The target is a transposase IS200-like domain-containing protein from bacteria.

Target sequence: MHVHLVFVTKYRRGVFDDEMLTRCEKIMRKVCEDFEAELKEFNGERDHVHLLINYPPKIAVSKLVNSLKGVSARRIRQEFTGRINRATMHGHLWSPSYFSASCGGAPLAIVRQYIEQQKRPL

Starting nanobody, numbered sequentially along its chain: QGQLVESGGGLVQPGGSLRLSCADAGDAMSNFIMAWYRQAPGKERELVARIYSEELTISADFVKGRFTISRDNAKSTLYLQMNSLKPEDTAMYYCAREEPSFGRKTYWGQGTRVTVSA

Predicted starting complex, target first:
Amino acid sequence: MHVHLVFVTKYRRGVFDDEMLTRCEKIMRKVCEDFEAELKEFNGERDHVHLLINYPPKIAVSKLVNSLKGVSARRIRQEFTGRINRATMHGHLWSPSYFSASCGGAPLAIVRQYIEQQKRPL
Amino acid sequence: QGQLVESGGGLVQPGGSLRLSCADAGDAMSNFIMAWYRQAPGKERELVARIYSEELTISADFVKGRFTISRDNAKSTLYLQMNSLKPEDTAMYYCAREEPSFGRKTYWGQGTRVTVSA
């Protein structure tokens, strides 16, 4: 099953640069693997990320989202401590809300193209 | 499906404000990702703001809090409140309906022109 997720930084703070997004992608990919899921596409900008995930039907998307947000927030703060603390004003990385849409039956190429066209920061 | 019709563009002085509207005569707007894009002469279309839900919006860095996207689902109308306008905001502004999870490409309105000059 495929899901399109969008996570937004708390208060839309401009947190991410290219290096942080590259690490965020690797962290998100590892979380997906631990859930027996596959990160099919990842992209982001300074204040949000897009994920396309193929996941087993037995997994609750809300549990996957909680782990994706929680693990990424901890790991990115650990690896980029000063930059993350300043960018988040020592608060939470992610907004508590998120976008989720099932991609059942949709041509995945169109969803991938939509995610790929997001503008990465420098 | 329904047509996207933008309105509210015009000529305004620097520092002024405009409110763009986009009426969707088709499906309920709440089922879709909605966005505003702009295109200045000789440039590529660029994202201005996007709304995923009433609580989940993003905007481009060049907006820097000057523009606010919103929608009224009861009226099937998308808005862009534009404040502190600058000459570099001069462009055609397009409403877009984005349906990637339904396997459809972005559907575009015809645009409304915004001109910011003294």

The structures and binding effects described here all come from computer predictions, and none has been measured.

## Variant 1: R50->H

In the starting design, which is the first parent, R50 of the nanobody's CDR2 loop hydrogen-bonds to the target's Y114 and Q118. Replacing it with histidine is predicted to weaken binding, so the parent stays. The variant cannot be placed reliably on the target, but histidine is plausibly too short to reach arginine's partners.

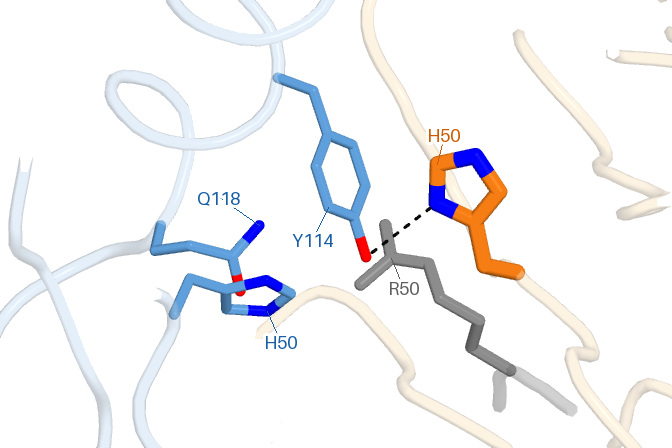
Binder R50->H near target H50, Y114 and Q118, with the old side chain in gray, the new one in orange and target residues in blue. Each close-up shows one of several predicted models, with close polar atoms joined by dashes; the description keeps to bonds found in a majority of the models.

## Variant 2: Y52->L

The binder's Y52, also in CDR2, rests against target V6, H50 and F99 and forms a hydrogen bond with that histidine. With leucine here, the nanobody is predicted to bind more weakly. No trustworthy complex emerges. Leucine is hydrophobic but lacks a flat ring, which suggests that greasiness alone does not satisfy this patch.

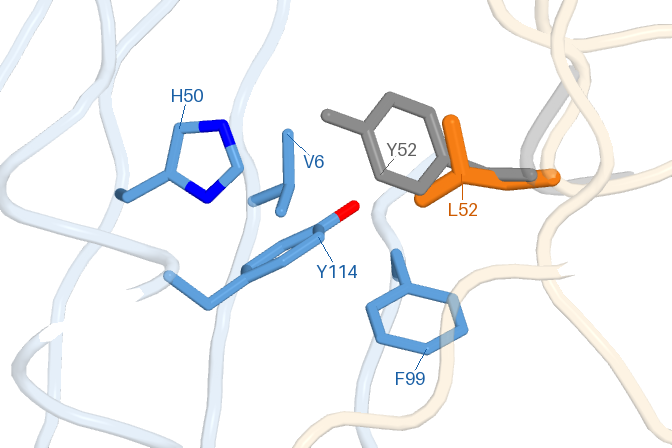
Y52->L laid onto the parent's pose, with target V6, H50, F99 and Y114.

## Variant 3: E55->Y

E55 in the binder's CDR2 only grazes target S97. Exchanging it for tyrosine leaves predicted affinity about the same, and the parent is retained. The ring makes equally slight contact with S97, while binder T57 loses its backbone hydrogen bond to target R12. A large aromatic side chain seems to find little to hold here.

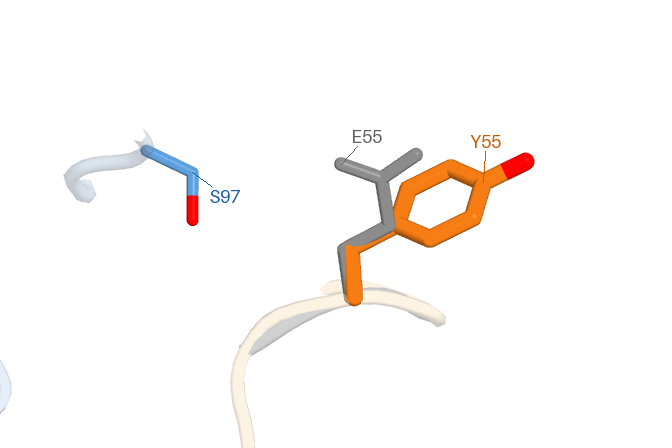
E55->Y beside target S97.

## Variant 4: Y52->R

Arginine replaces the binder tyrosine that lies against target V6, H50 and F99. The result is a predicted loss, and the binding geometry becomes uncertain. A likely explanation is that a flexible, charged side chain pays heavily for giving up water to enter a largely nonpolar site.

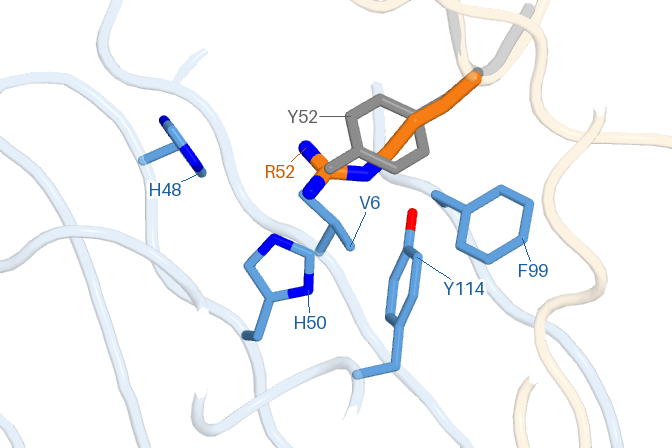
Y52->R overlaid on the parent's pose, among target V6, H48, H50, F99 and Y114.

## Variant 5: Y52->L + L56->A

This variant pairs leucine at binder position 52, where tyrosine meets target V6, H50 and F99, with a trimming of binder L56, which contacts target V8, Y98 and F99. Predicted affinity decreases, and there is no dependable pose to inspect. Both substitutions probably thin the packing around F99. Since Y52->L is unfavorable alone, the cost of L56->A remains unknown.

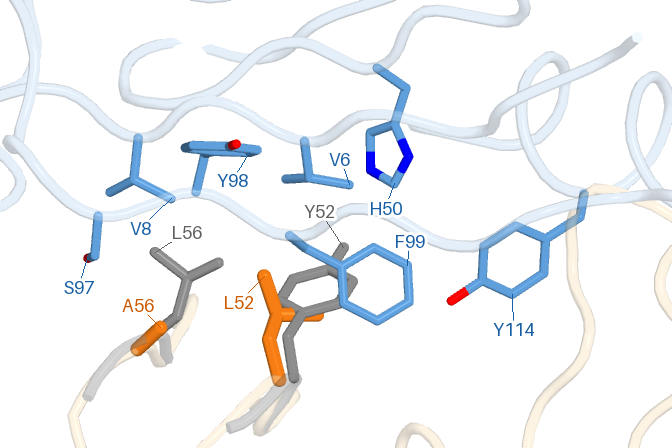
Y52->L + L56->A laid onto the parent's pose, with target V6, V8, H50, S97, Y98, F99 and Y114.

## Variant 6: R104->E

In the binder's CDR3 loop, R104 makes only glancing contact with I110 on a target helix. Reversing its charge is predicted to weaken binding and leaves the nanobody's placement in doubt. So faint a contact does not explain the loss, although the charge might matter for loop shape or longer-range electrostatics.

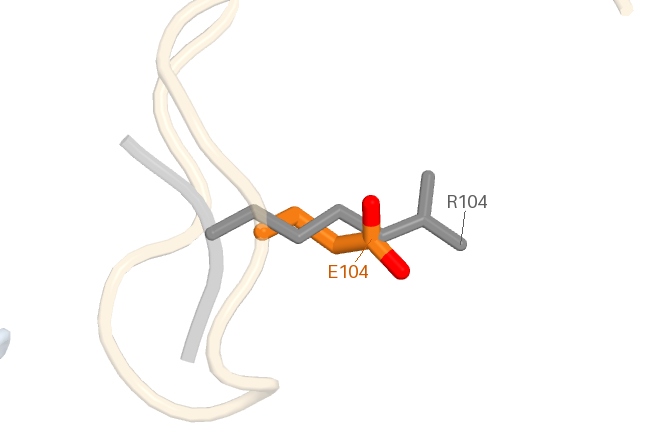
R104->E, with no target residue near enough to be drawn.

## Variant 7: E55->D

Binder E55, which brushes target S97, is shortened by one carbon while keeping its negative charge. This variant is predicted to bind more tightly and becomes the parent. D55 has no consistent contact with the target, so the benefit may be indirect. Aspartate is often comfortable in tight turns and could help CDR2 hold a useful shape.

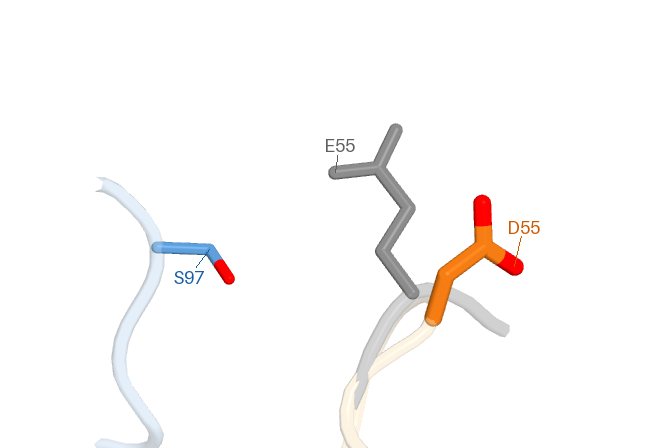
E55->D next to target S97.

## Variant 8: G103->D

G103 in the binder's CDR3 lightly touches target A106, P107 and I110. Aspartate here brings a large predicted loss, with no well-defined complex. It may crowd a charge against these nonpolar residues, or the loop may need backbone angles that only glycine adopts easily.

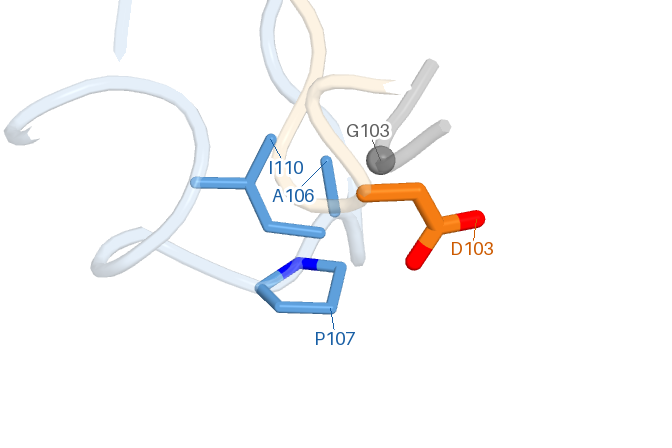
G103->D superimposed on the parent's pose, near target A106, P107 and I110.

## Variant 9: Y52->T

Threonine takes the place of binder Y52, whose ring covers target V6, H50 and F99 and which hydrogen-bonds to H50. The nanobody is predicted to bind far worse, and its position on the target is unresolved. Threonine keeps a hydroxyl, but its short, branched side chain probably leaves most of the ring's space empty.

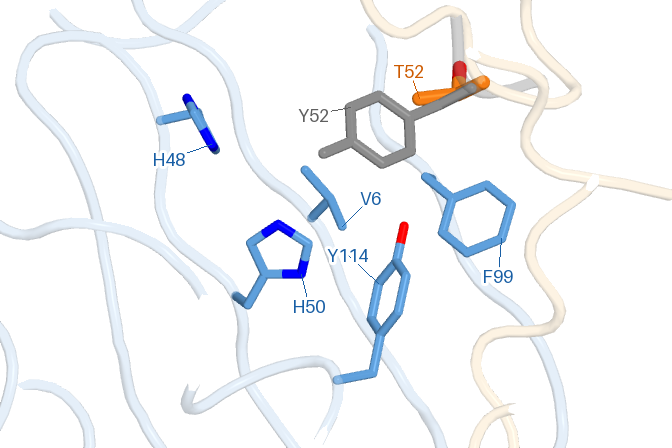
Y52->T laid onto the parent's pose, with target V6, H48, H50, F99 and Y114.

## Variant 10: P100->Y

P100 in the binder's CDR3 nestles against V111 and Y114 on the target's helix. When it becomes tyrosine, predicted affinity decreases sharply. The modelled complex is too uncertain to supply new contacts. Proline is compact and restricts the backbone, so a bulky replacement could both crowd the helix and loosen the loop.

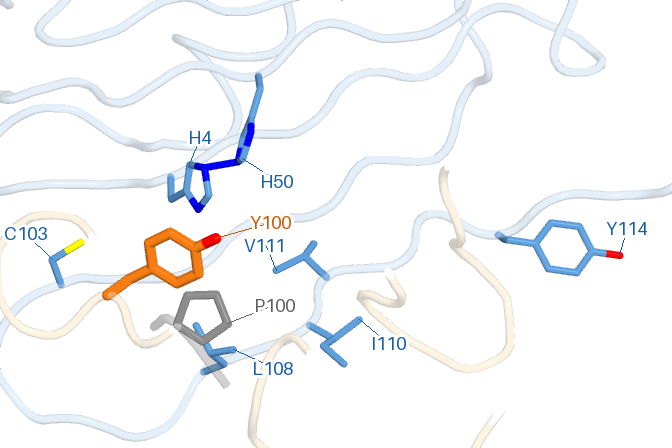
P100->Y with nearby target residues, including H4, I110, V111 and Y114.

## Variant 11: Y52->F + T57->Y

Two binder CDR2 residues change together. Y52 sits against target V6, H50 and F99, and T57 hydrogen-bonds to target R12, including through the backbone. The pair is predicted to strengthen binding greatly and is carried forward alongside E55->D.

F52 preserves the ring's packing without the hydrogen bond to H50. Y57 gives up the backbone bond, but it both hydrogen-bonds to R12 and lies against it, as aromatic rings often do with arginine. Binder R50 also loses its bond to target Q118. The added surface against R12 may help, as may a less polar ring at 52, but their contributions cannot be separated.

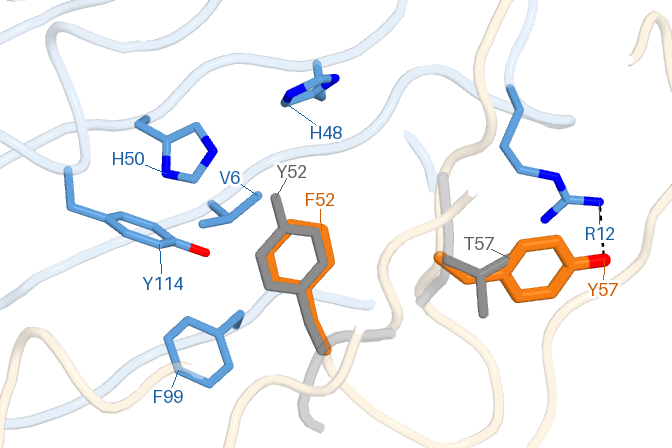
Y52->F + T57->Y with target V6, R12, H48, H50, F99 and Y114.

## Variant 12: I58->H

In the new parent, I58 of the binder's CDR2 leans on V8 and H48, both in target strands. Histidine is predicted to weaken binding substantially and is not kept. It still meets H48 but loses V8, while binder R50 gains packing against target Y114. The polar ring is probably a poor substitute for isoleucine's hydrocarbon next to a valine.

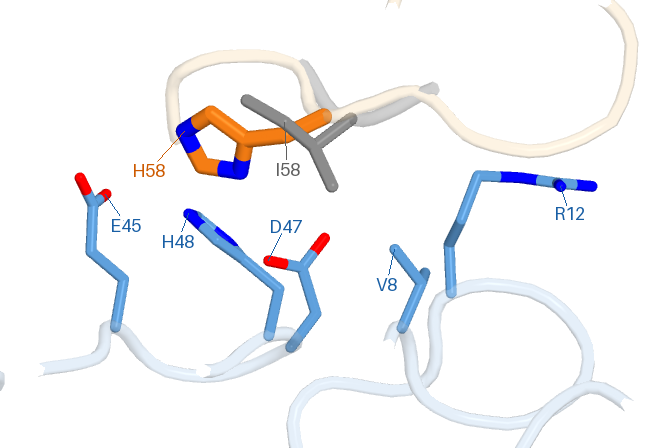
I58->H among target V8, R12, E45, D47 and H48.

## Variant 13: F102->Q

The binder's F102, in CDR3, hardly reaches target A106. Switching to glutamine gives a predicted gain, and this variant becomes the parent. Q102 skims target S102 and A106, and its neighbor, binder S101, now settles against target C103. A polar side chain may suit this lightly engaged position better and let the loop sit closer.

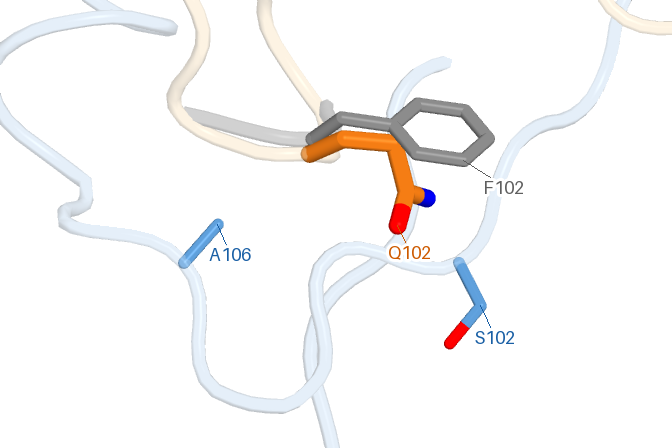
Binder F102->Q beside target S102 and A106.

## Variant 14: F52->L

Leucine now replaces binder F52, which contacts target V6, H50 and F99. The variant is predicted to bind much more weakly. L52 keeps V6 and F99 but no longer reaches H50, and binder I58 loses touch with target V8. Because no hydroxyl is removed this time, the comparison points to the aromatic ring itself as what the site favors.

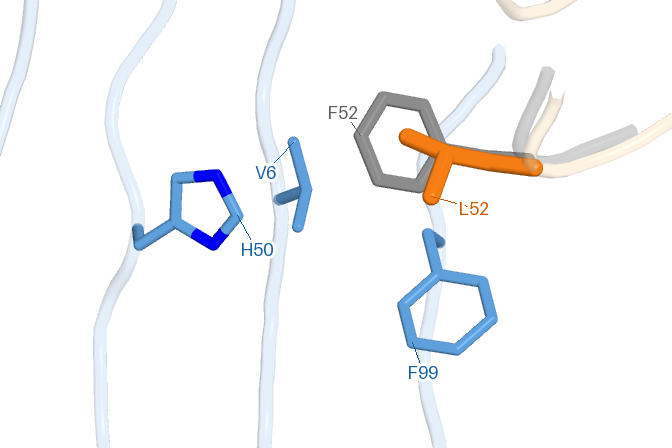
F52->L against target V6, H50 and F99.

## Variant 15: R50->L + F52->W

Binder R50 hydrogen-bonds to target Y114, and binder F52 fits against target V6, H50 and F99. Changing them to leucine and tryptophan produces a large predicted loss, with no credible docked arrangement. Leucine's side chain cannot make the hydrogen bond, and tryptophan may be too large for the site. Either or both could be responsible.

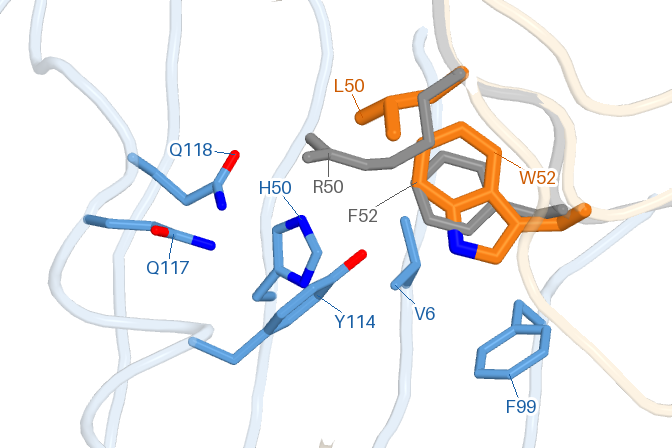
R50->L + F52->W overlaid on the parent's pose, with target V6, H50, F99, Y114, Q117 and Q118.

## Variant 16: S101->T

S101 in the binder's CDR3 rests on target C103, and threonine adds a methyl group to it. The nanobody is predicted to bind worse, so serine stays. T101 keeps C103 and also reaches target H4 and A101, so the contacts offer no clear reason for the loss. The branched side chain might strain the loop, a reminder that touching more of the target need not mean fitting it better.

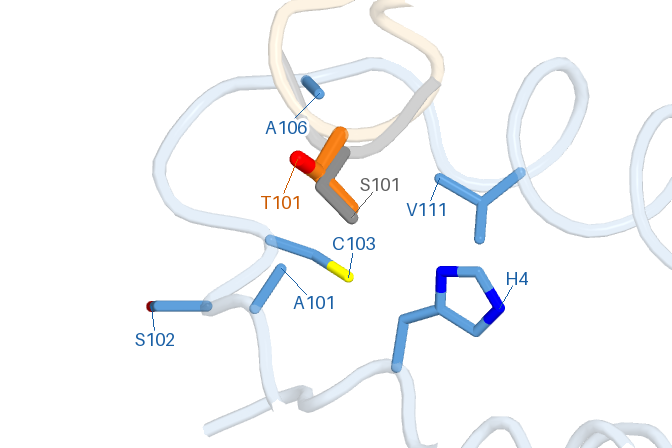
Binder S101->T with target H4, A101, S102, C103, A106 and V111.

## Variant 17: P100->F

Phenylalanine replaces the binder proline that sits against target V111 and Y114. Predicted affinity falls steeply. F100 touches the same helix residues, but binder S101 loses target C103. In CDR2, D55 gains a hydrogen bond to target S97 and I58 picks up target D47. These scattered changes suggest that the bulky ring shifts the nanobody out of its preferred fit, which would also account for the result with tyrosine.

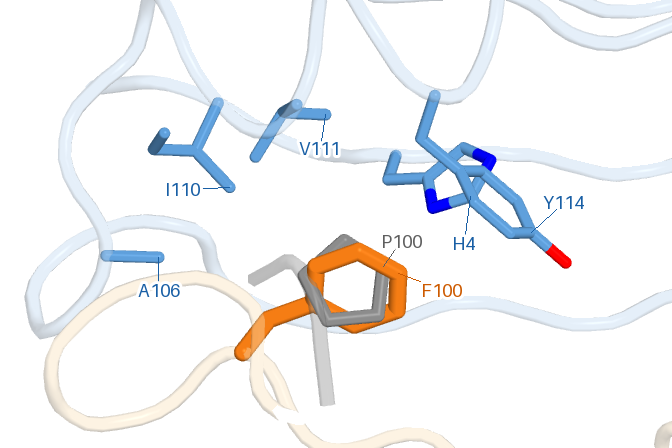
P100->F near target H4, A106, I110, V111 and Y114.

## Variant 18: F52->Y + D55->P

Binder F52, lying against target V6, H50 and F99, regains its hydroxyl, while binder D55, which just brushes target S97 in this parent, becomes proline. Together they are predicted to weaken binding greatly, and the parent stands.

Y52 keeps the packing and restores the hydrogen bond to H50, and P55 makes only faint contact with target R12 and S97. Proline may distort CDR2, or burying the hydroxyl may cost more than its bond returns. This pair cannot distinguish the two.

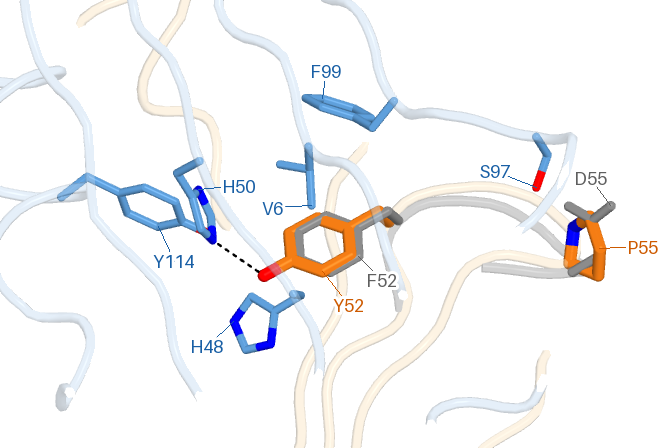
F52->Y + D55->P with target V6, H48, H50, S97, F99 and Y114.

## The resulting design

The best design overall is variant 13, which carries Y52->F + E55->D + T57->Y + F102->Q. It is predicted to bind far more tightly than the starting nanobody, and its interface is modelled with confidence.

Final sequence: QGQLVESGGGLVQPGGSLRLSCADAGDAMSNFIMAWYRQAPGKERELVARIFSEDLYISADFVKGRFTISRDNAKSTLYLQMNSLKPEDTAMYYCAREEPSQGRKTYWGQGTRVTVSA

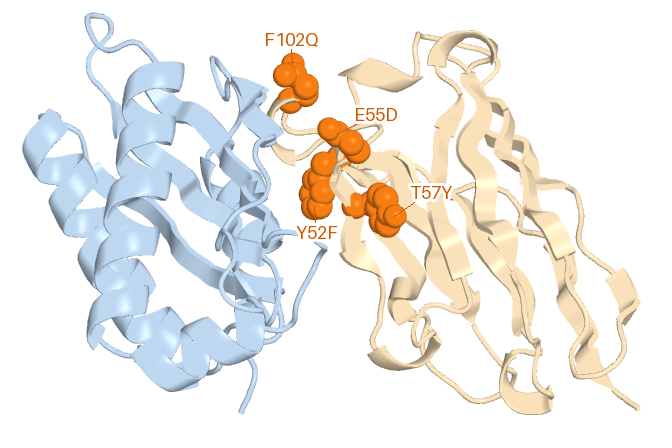
The whole final complex, with the target in pale blue, the binder in pale orange and the side chains that differ from the start as orange spheres.

## What this target wants

The predictions favor a binder that covers the target's strands with well-fitted hydrophobic side chains. Binder position 52 prefers a six-membered aromatic ring against target V6, H50 and F99, with phenylalanine in the best design. Around it, binder L56 covers target V8, Y98 and F99, I58 meets target V8 and H48, and I33 in CDR1 bridges target F99 and Y114.

On the target's helix, the favored arrangement is a compact binder P100 against V111 and Y114, with binder R50 and E98 hydrogen-bonding to Y114. The target's loops offer further holds: R12 for binder Y57, R46 for a salt bridge with the framework's D61, and C103 for a small serine at binder position 101. At the binder's lightly engaged edges, aspartate is preferred to glutamate at 55, and glutamine to phenylalanine at 102.

The predictions argue against aliphatic, small or charged residues at binder position 52, large aromatics at 100, histidine at 50 or 58, and threonine at 101. They also disfavor acidic replacements for binder G103 and R104, even though those residues scarcely contact the target.